# Substitutions in an antibody Fv against a DUF4031 domain-containing protein

Target, a DUF4031 domain-containing protein from Actinomycetes: MTVYVDNARIPARVGRHATTWSHLFADTQDELHAFAARLGLRRSWFQDPVKIGKPFKARPGSRAAENWHYDVTESKRAQAVRLGAVEVSWRDAVAIINARYQAGQGAESEMEKQA

Starting Fv, with heavy (HC) and light (LC) chains each numbered sequentially: VH: EVQLVESGGGLIQPGGSLRLSCVVSGFTFRLSHMSWIRQAPGKGLEWVSVIRLLDITSYADSVKGRFTISRDSSQNTLYLQMNSLRAEDTAVYYCARERRGLNAWGQGTLVTVSS VL: DIQMTQSPSPLSASVGDRVTITCQASQDVSHFLNWYQQKPGKAPKLLIHDASRLQAGVPSRFSGSGSGTDFTFTISSLQPEDIATYYCQQSFITPLTFGGGTKVEIK

Structure prediction before any mutation:
């Protein structure tokens, strides 16, 4: 079970301080929430694409619905890495989420048994 | 039926190299997290390494730079390349599938590092 | 790294006894704590995952509880086939770490 943090570093402002946003995600939401709590992130900061539309809510069960995460400042990102989060590129983050989505669909297992 | 079978253990002198193999069946190998765990004679269990989705790896500090975990999904085989072996690497090495704990284990293969 | 401390080690008990093994993590691991059984000459076997979730096929006399840093593994009525070494393991943060083990013996 693994928690990941990407390298997006999208420019942001937190209070009076300039910083960046990167994405904290995991293999399961359960472990993401536990890890986020350890970082002092509030549960209300969770970005759930099914519940929060910008511009549109994702459909339950869609690939877009798998983009759940927390946004982290550079300071929280560094803390996450010290705590054991695995650093990934934003491209690898997309690929991890794609693979997780495929595993949930079940179709790959049937093809692999036949190969 | 999930099966894991390790091989490649043996007697080696310090500074030598060995490659361990673990042939698996009964589950979707390429979408699975796989670990190596070792146990020195008469001692406890020690995690060695994990390979995750996208072949993202992590290592115990005691083996970083000397051991490399890898896999060939087309052959359903997990590998552990062990270089610069030391006496303290003497152990039974297990491969295991990580899915809510290490829920499937091979029988182990013995590596003995001795002058 | 998160150190895992098990106690007692070793443990002697009679058939039918309630056996309790504790595991303490040096840092909060939430509920990501697993328990394994290892019989001599065999690979470990996962009994309990996520602190309290019993693996399929594991007898109901085995149970686990706890969260955070303090965890308990219980055998409600020790059977002869339960003679083994038991390990806790945190699965929250790499490196994954095991307790030192508790060898359970019959008096």
């Amino acid at each position: 079970m693994t928690v990941y943090v990407d390298n997006a570093r999208i420019p942001a402002r937190v209070g009076r301080h300039a910083t960046t946003w990167s994405h904290l995600f995991a293999d399961t939401q359960d472990e993401l929430h536990a890890f986020a709590a350890r970082l002092g992130l509030r549960r209300s900061w969770f970005q759930d694409p099914v519940k929060i539309g910008k511009p549109f809510k994702a459909r339950p069960g869609s690939r877009a619905a798998e983009n759940w995460h927390y946004d982290v400042t550079e300071s929280k990102r560094a803390q996450a890495v010290r705590l054991g989060a695995v650093e990934v590129s934003w491209r690898d983050a997309v690929a991890i989420i794609n693979a997780r989505y495929q595993a949930g669909q079940g179709a790959e297992s049937e093809m692999e048994k036949q190969a | 039926e999930v099966q894991l079978v390790e091989s490649g253990g043996g007697l080696i002198q310090p500074g030598g190299s060995l490659r361990l193999s673990c042939v698996v069946s009964g589950f979707t190998f390429r979408l699975s997290h796989m670990s190596w765990i070792r146990q020195a004679p008469g001692k406890g269990l020690e995690w060695v390494s994990v390979i995750r989705l996208l072949d993202i790896t992590s290592y115990a500090d005691s083996v970083k730079g000397r051991f490399t975990i890898s896999r060939d999904s087309s052959q359903n085989t997990l590998y552990l390349q062990m270089n610069s072996l030391r006496a303290e690497d003497t152990a039974v090495y297990y491969c295991a599938r990580e899915r809510r704990g290490l829920n499937a284990w091979g029988q182990g293969t013995l590596v003995t590092v001795s002058s | 790294d998160i150190q895992m401390t098990q106690s007692p080690s070793p443990l002697s008990a009679s058939v039918g006894d309630r056996v309790t093994i504790t595991c303490q993590a040096s840092q909060d691991v939430s509920h990501f704590l697993n328990w394994y059984q290892q019989k001599p000459g065999k690979a470990p076997k996962l009994l309990i995952h996520d602190a309290s979730r019993l693996q399929a096929g594991v007898p109901s006399r085995f149970s686990g509880s706890g969260s955070g840093t303090d965890f308990t593994f219980t055998i409600s009525s020790l059977q002869p086939e339960d003679i083994a070494t038991y390990y806790c393991q945190q699965s929250f943060i790499t490196p994954l770490t095991f307790g030192g083990g508790t060898k359970v013996e019959i008096k």

All structures and outcomes here are computed predictions, not measurements.

## Step 1: LC D28E/S30W

Problem: LC D28 makes a backbone hydrogen bond to target R38, and LC S30 grazes target A34. Is the LC D28E/S30W variant predicted to bind more tightly or more loosely than the starting baseline?

Solution: More loosely. LC W30 rests against target A34 and R38, but LC E28 loses the hydrogen bond, perhaps because tryptophan displaces the loop.

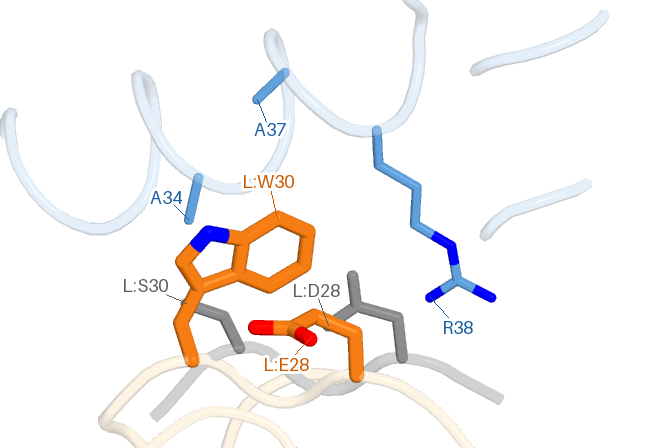
LC D28E/S30W near target A34 and R38, with old side chains gray, new ones orange and target residues blue. These views use one predicted model apiece and draw its polar contacts as dashes; the description keeps to bonds found in a majority of the models.

## Step 2: HC R52M/L54N

Problem: HC R52 hydrogen-bonds to target T2, and HC L54 contacts target D92, A95 and I96. Can HC R52M/L54N be regarded as beneficial?

Solution: No, it is predicted to be highly detrimental. No reliable pose emerges. Losing both a hydrogen-bond donor and a nonpolar contact may be responsible.

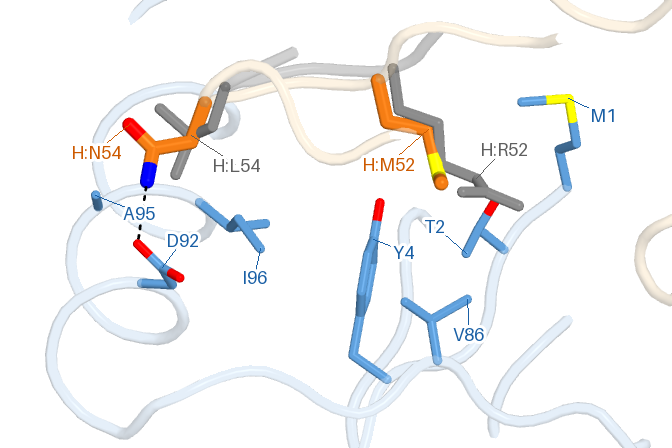
HC R52M/L54N near target T2, D92, A95 and I96.

## Step 3: HC L31V/R52L

Problem: HC L31 lies against target A103, and HC R52 bonds to target T2. How would you describe the impact of HC L31V/R52L?

Solution: Strongly negative, most likely. The pose is uncertain, but leucine cannot replace arginine's hydrogen bonding, and valine may fall short of the helix.

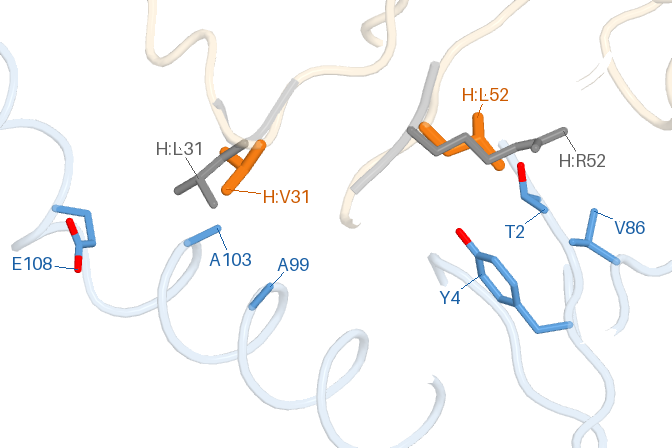
HC L31V/R52L overlaid on the baseline pose, near target T2 and A103.

## Step 4: LC S30A/F32Y

Problem: LC S30 grazes target A34, while LC F32 contacts target M1, D30, E31 and A34. True or false: LC S30A/F32Y weakens predicted binding.

Solution: True, by a wide margin. The added hydroxyl may fit poorly, though no dependable pose is available to check this.

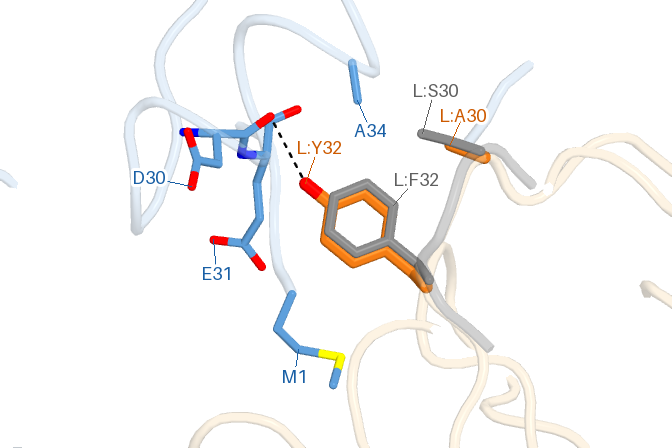
LC S30A/F32Y near target M1, D30, E31 and A34.

## Step 5: HC E98V, LC H31K

Problem: HC E98 skims target M1, and LC H31 hydrogen-bonds to target D30. Suppose HC E98V and LC H31K are introduced. What happens to binding?

Solution: It likely improves, and this becomes the baseline. HC V98 packs against target M1, LC K31 forms a salt bridge with target D30, and HC R52 gains target Y4. Both substitutions plausibly match their partners better: nonpolar against methionine, positive against aspartate.

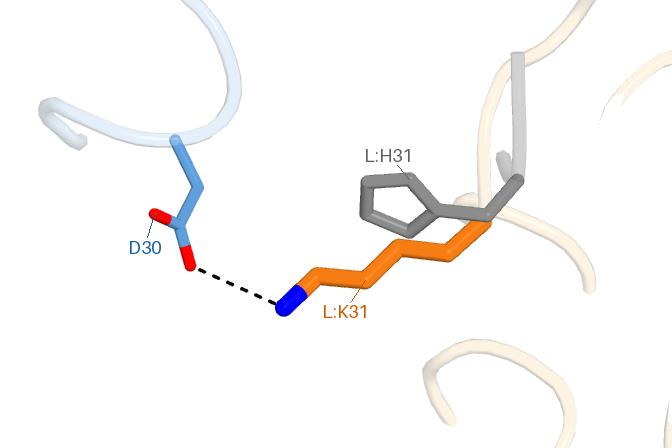
LC H31K beside target D30.

## Step 6: HC R52T/L54K

Problem: HC R52 engages target T2 and Y4, and HC L54 meets target D92, A95 and I96. Explain what HC R52T/L54K does.

Solution: It severely impairs predicted binding, leaving the placement unresolved. Threonine may be too short, and lysine ill suited to a largely nonpolar patch.

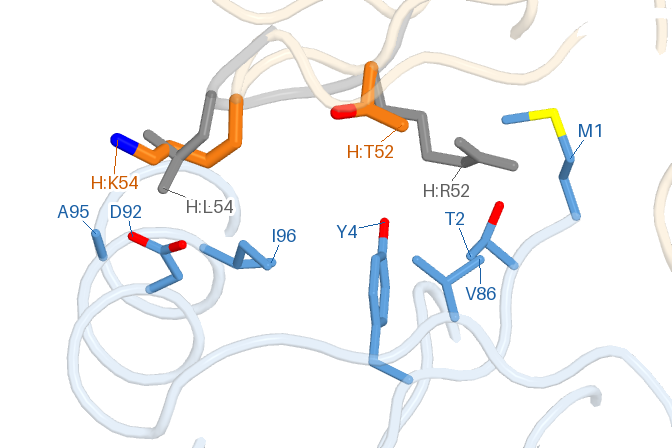
HC R52T/L54K overlaid on the baseline pose, near target T2, Y4 and I96.

## Step 7: LC Q27G/S91K/F92L

Problem: LC Q27 hydrogen-bonds to target R38, LC S91 skims target M1 and E31, and LC F92 covers target A34, F35 and R38. Does LC Q27G/S91K/F92L tighten or loosen modelled binding?

Solution: It loosens it greatly. LC G27 loses the bond, while LC K91 and L92 make only glancing contacts. The grip on this helix probably suffers.

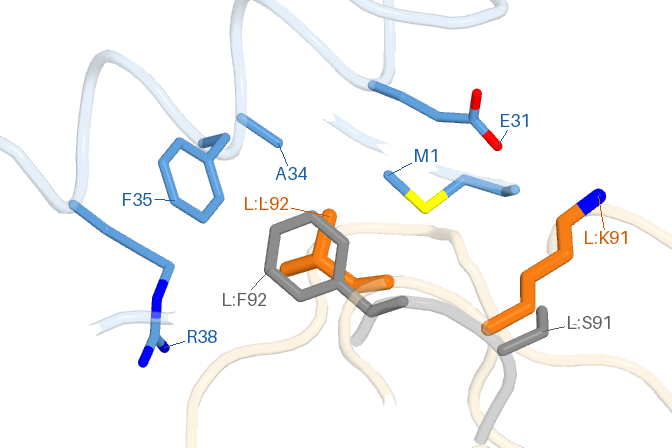
LC S91K/F92L near target E31, A34, F35 and R38.

## Step 8: HC R52M, LC F32R/S91T

Problem: HC R52 holds target T2 and Y4, LC F32 contacts target D30 and E31, and LC S91 skims target M1 and E31. Is HC R52M with LC F32R/S91T beneficial?

Solution: No, it is computed to be very detrimental. No trustworthy pose results, possibly because both chains lose an anchor.

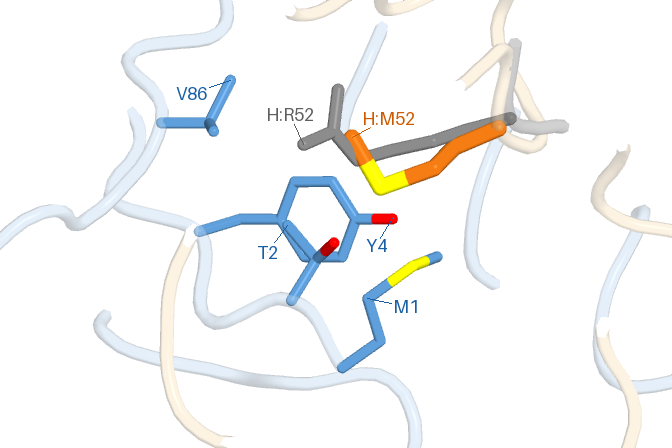
HC R52M overlaid on the baseline pose, near target T2 and Y4.

## Step 9: HC R30F/V50S, LC D28Y

Problem: HC V50 packs against target M1, while HC R30 and LC D28 brush target Q102 and R38, respectively. What is the impact of HC R30F/V50S with LC D28Y?

Solution: Very negative, most likely. With the geometry uncertain, the cause is unclear, though serine would offer methionine less nonpolar surface.

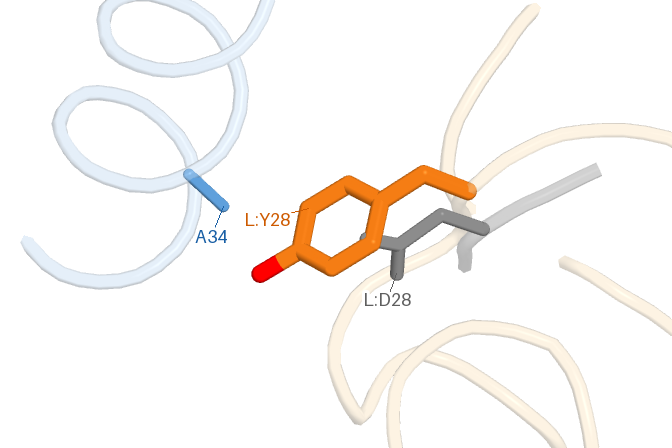
LC D28Y near target A34.

## Step 10: HC L54V, LC Q55R

Problem: HC L54 contacts target D92, A95 and I96, while LC Q55 has no stable partner. True or false: HC L54V with LC Q55R makes a weaker binder.

Solution: False, it is predicted to be stronger and becomes the baseline. HC V54 keeps target A95 and I96, LC R55 hydrogen-bonds to target A115's backbone, and HC R30 bonds to target Q102. Reaching the target's C-terminus while preserving nonpolar packing may explain the gain.

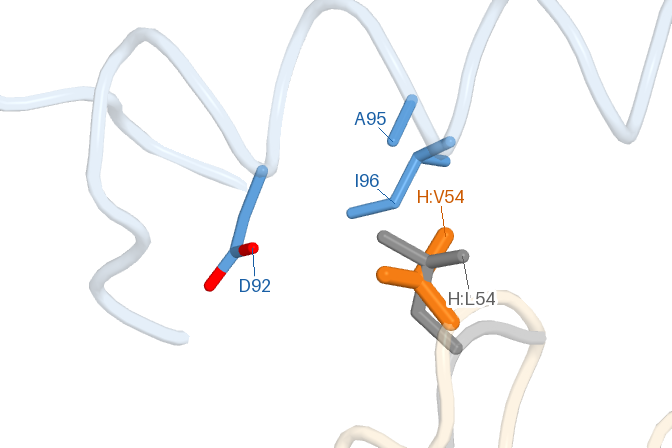
HC L54V near target D92, A95 and I96.

## Step 11: LC D28A/F32R

Problem: LC D28 makes its backbone bond to target R38, and LC F32 covers target D30, E31 and A34. What would happen to binding with LC D28A/F32R?

Solution: It would probably weaken sharply. LC R32 bonds to target T28 and pairs with target E31, but LC K31 loses its salt bridge and LC A28 its bond. The new polar contacts apparently cannot repay the disruption.

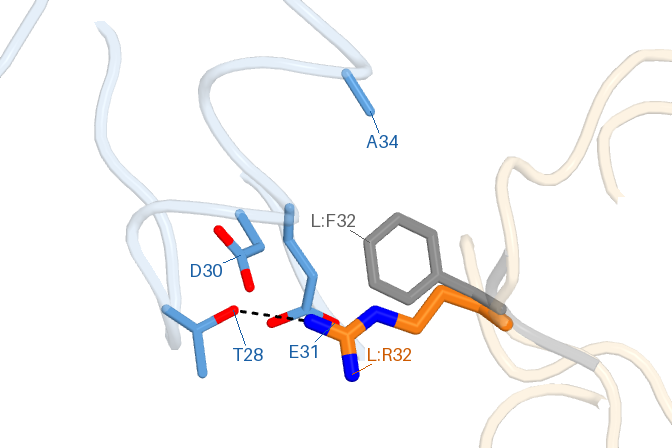
LC F32R near target T28, D30, E31 and A34.

## Step 12: HC S58G, LC S30L

Problem: HC S58 lightly touches target V86, and LC S30 grazes target A34. Explain the effect of HC S58G with LC S30L.

Solution: It greatly impairs modelled binding. LC L30 packs against target A34, and HC G58 loses contact. Target M1 trades HC H33, V50 and R52 for LC S91 and F92, suggesting an unfavorable shift between the chains.

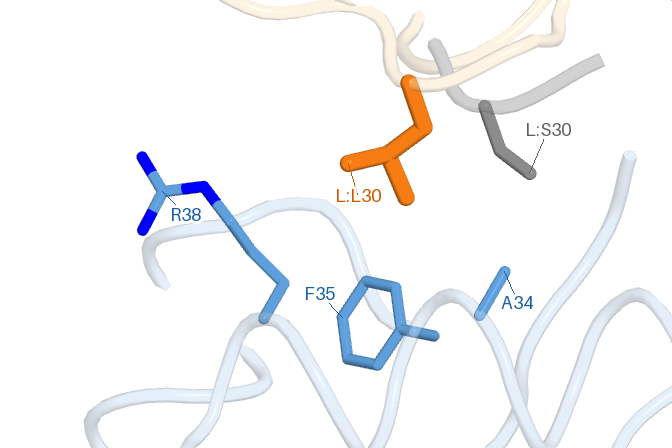
LC S30L near target A34, F35 and R38.

## Step 13: HC H33R/G101S, LC S91G

Problem: HC H33 contacts target M1, HC G101 has no steady partner, and LC S91 skims target M1 and E31. Is tighter or looser binding expected from HC H33R/G101S with LC S91G?

Solution: Tighter, and this becomes the baseline. HC R33 forms a salt bridge with target D27, HC S101 hydrogen-bonds to target A115's backbone, and LC G91 stays peripheral. HC R100 also engages target T28, D30 and Q114. Charge pairing and a better-seated CDR-H3 probably contribute, though no substitution is isolated.

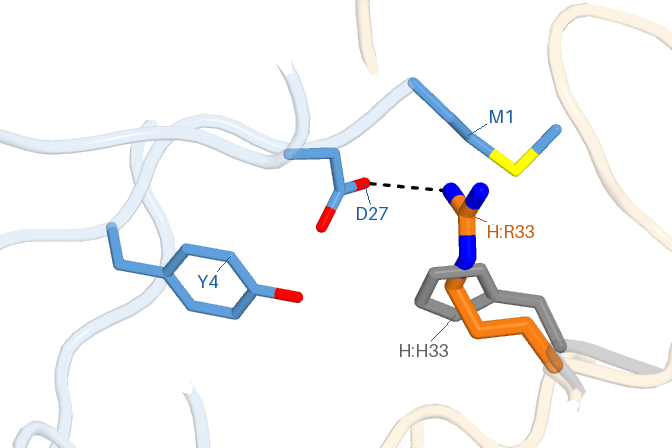
HC H33R near target M1, Y4 and D27.

## Step 14: HC I56F/R100G/S101P

Problem: HC I56 contacts target V88, HC R100 engages target T28, D30 and Q114, and HC S101 bonds to target A115. Can HC I56F/R100G/S101P be considered beneficial?

Solution: No, it is predicted to be detrimental. HC F56 adds target D92 and I96, but HC G100 disengages and HC P101, lacking a backbone NH, merely rests on target A115. The polar losses seem to outweigh the extra packing.

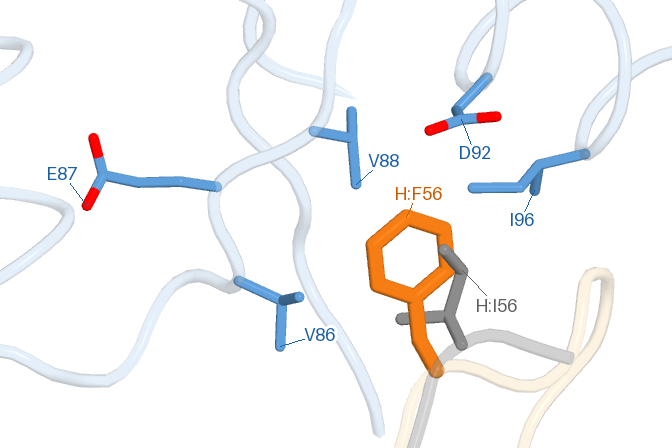
HC I56F near target V88, D92 and I96.

## Step 15: HC L31S/S101G, LC Q27E

Problem: HC L31 covers target A99, Q102 and A103, HC S101 bonds to target A115, and LC Q27 to target R38. Describe the impact of HC L31S/S101G with LC Q27E.

Solution: Negative, most likely. LC E27 gains a salt bridge with target R38, but HC S31 scarcely reaches the helix, HC G101 lets go, and HC R100 loses its bonds to target T28 and D30. These losses presumably dominate.

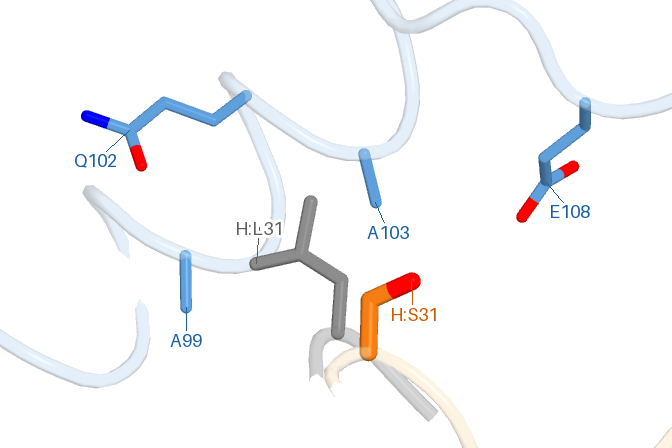
HC L31S near target A99, Q102 and A103.

## Step 16: HC L31D/R52Y/R100K

Problem: HC L31 covers target A99, Q102 and A103, HC R52 holds target T2 and Y4, and HC R100 engages target T28, D30 and Q114. True or false: HC L31D/R52Y/R100K weakens binding.

Solution: True, predicted binding becomes far weaker. HC K100 keeps the salt bridge, but HC D31 only brushes target A99, and HC Y52 packs without bonding to target T2. Lost helix packing and hydrogen bonding are plausible causes.

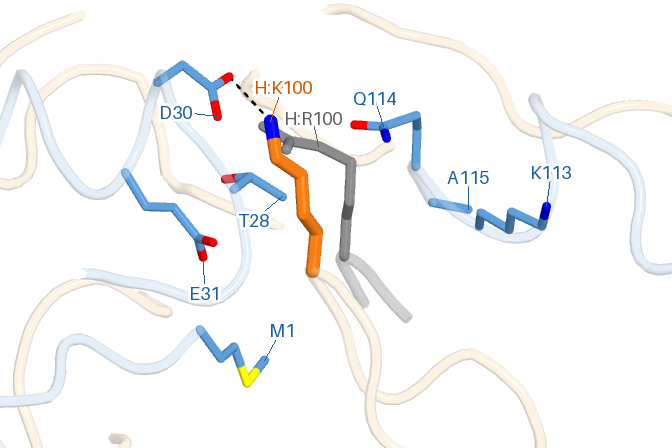
HC R100K near target T28, D30, Q114 and A115.

## Step 17: LC D28E/H49L/R55H

Problem: LC D28 bonds to target R38, LC H49 engages target Q114 and A115, and LC R55 pairs with target E112. Suppose LC D28E/H49L/R55H is introduced. What happens to binding?

Solution: Probably little change, so the baseline stays. LC E28 keeps the backbone bond, LC L49 retains only target A115, and LC H55 loses the salt bridge. A new bond from LC R53 to target Q114's backbone may compensate.

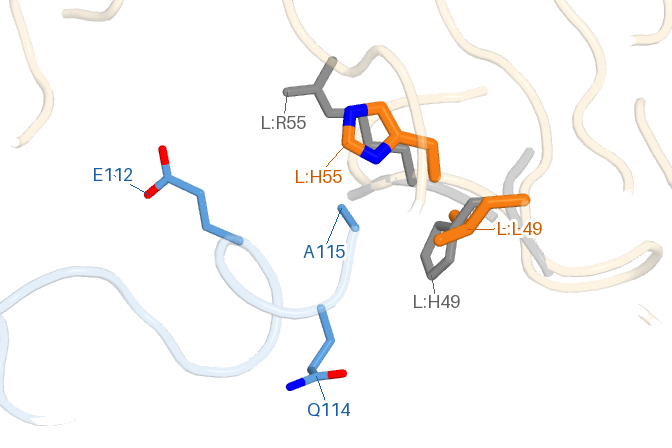
LC H49L/R55H near target E112, Q114 and A115.

## Step 18: HC S101Y, LC F92L

Problem: HC S101 bonds to target A115, and LC F92 lies against target A34 and F35. Explain what HC S101Y with LC F92L does.

Solution: It impairs computed binding. HC Y101 only grazes target A115, LC L92 shifts to target E31, and HC R97 and R99 lose their salt bridges to target E112 and E108. Tyrosine may unsettle CDR-H3, while leucine covers less of the helix.

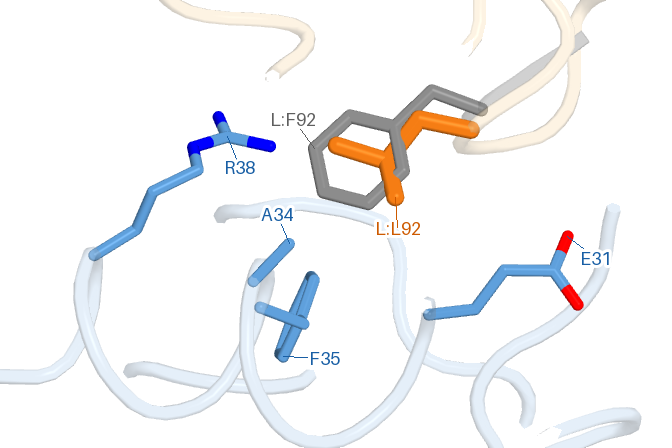
LC F92L near target E31, A34 and F35.

## What this target wants from a binder

The best design comes from step 13 and is predicted to bind far better than the start. It carries HC H33R/L54V/E98V/G101S and LC H31K/Q55R/S91G.

Final sequence: VH: EVQLVESGGGLIQPGGSLRLSCVVSGFTFRLSRMSWIRQAPGKGLEWVSVIRLVDITSYADSVKGRFTISRDSSQNTLYLQMNSLRAEDTAVYYCARVRRSLNAWGQGTLVTVSS VL: DIQMTQSPSPLSASVGDRVTITCQASQDVSKFLNWYQQKPGKAPKLLIHDASRLRAGVPSRFSGSGSGTDFTFTISSLQPEDIATYYCQQGFITPLTFGGGTKVEIK

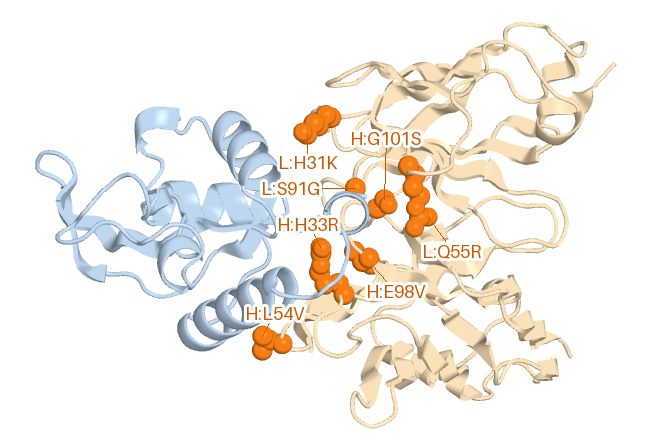
The final complex, with the target pale blue, the binder pale orange and substituted side chains as orange spheres.

The predictions favor positive side chains facing the target's acids: HC R33 at target D27, HC R100 and LC K31 at target D30, HC R99 at target E108, and HC R97 at target E112. A small polar residue, HC S101, suits the target's C-terminal backbone.

They also favor nonpolar packing: HC V50, HC V98 and LC L96 around target M1, HC L31, L53 and V54 along the target's A95–A103 stretch, and LC F32 and F92 near target A34.

They argue against replacing HC R52 or either phenylalanine, making HC L31 polar, or enlarging LC S30, although each of these changes is tested only alongside others. A new contact seldom appears worth displacing established ones.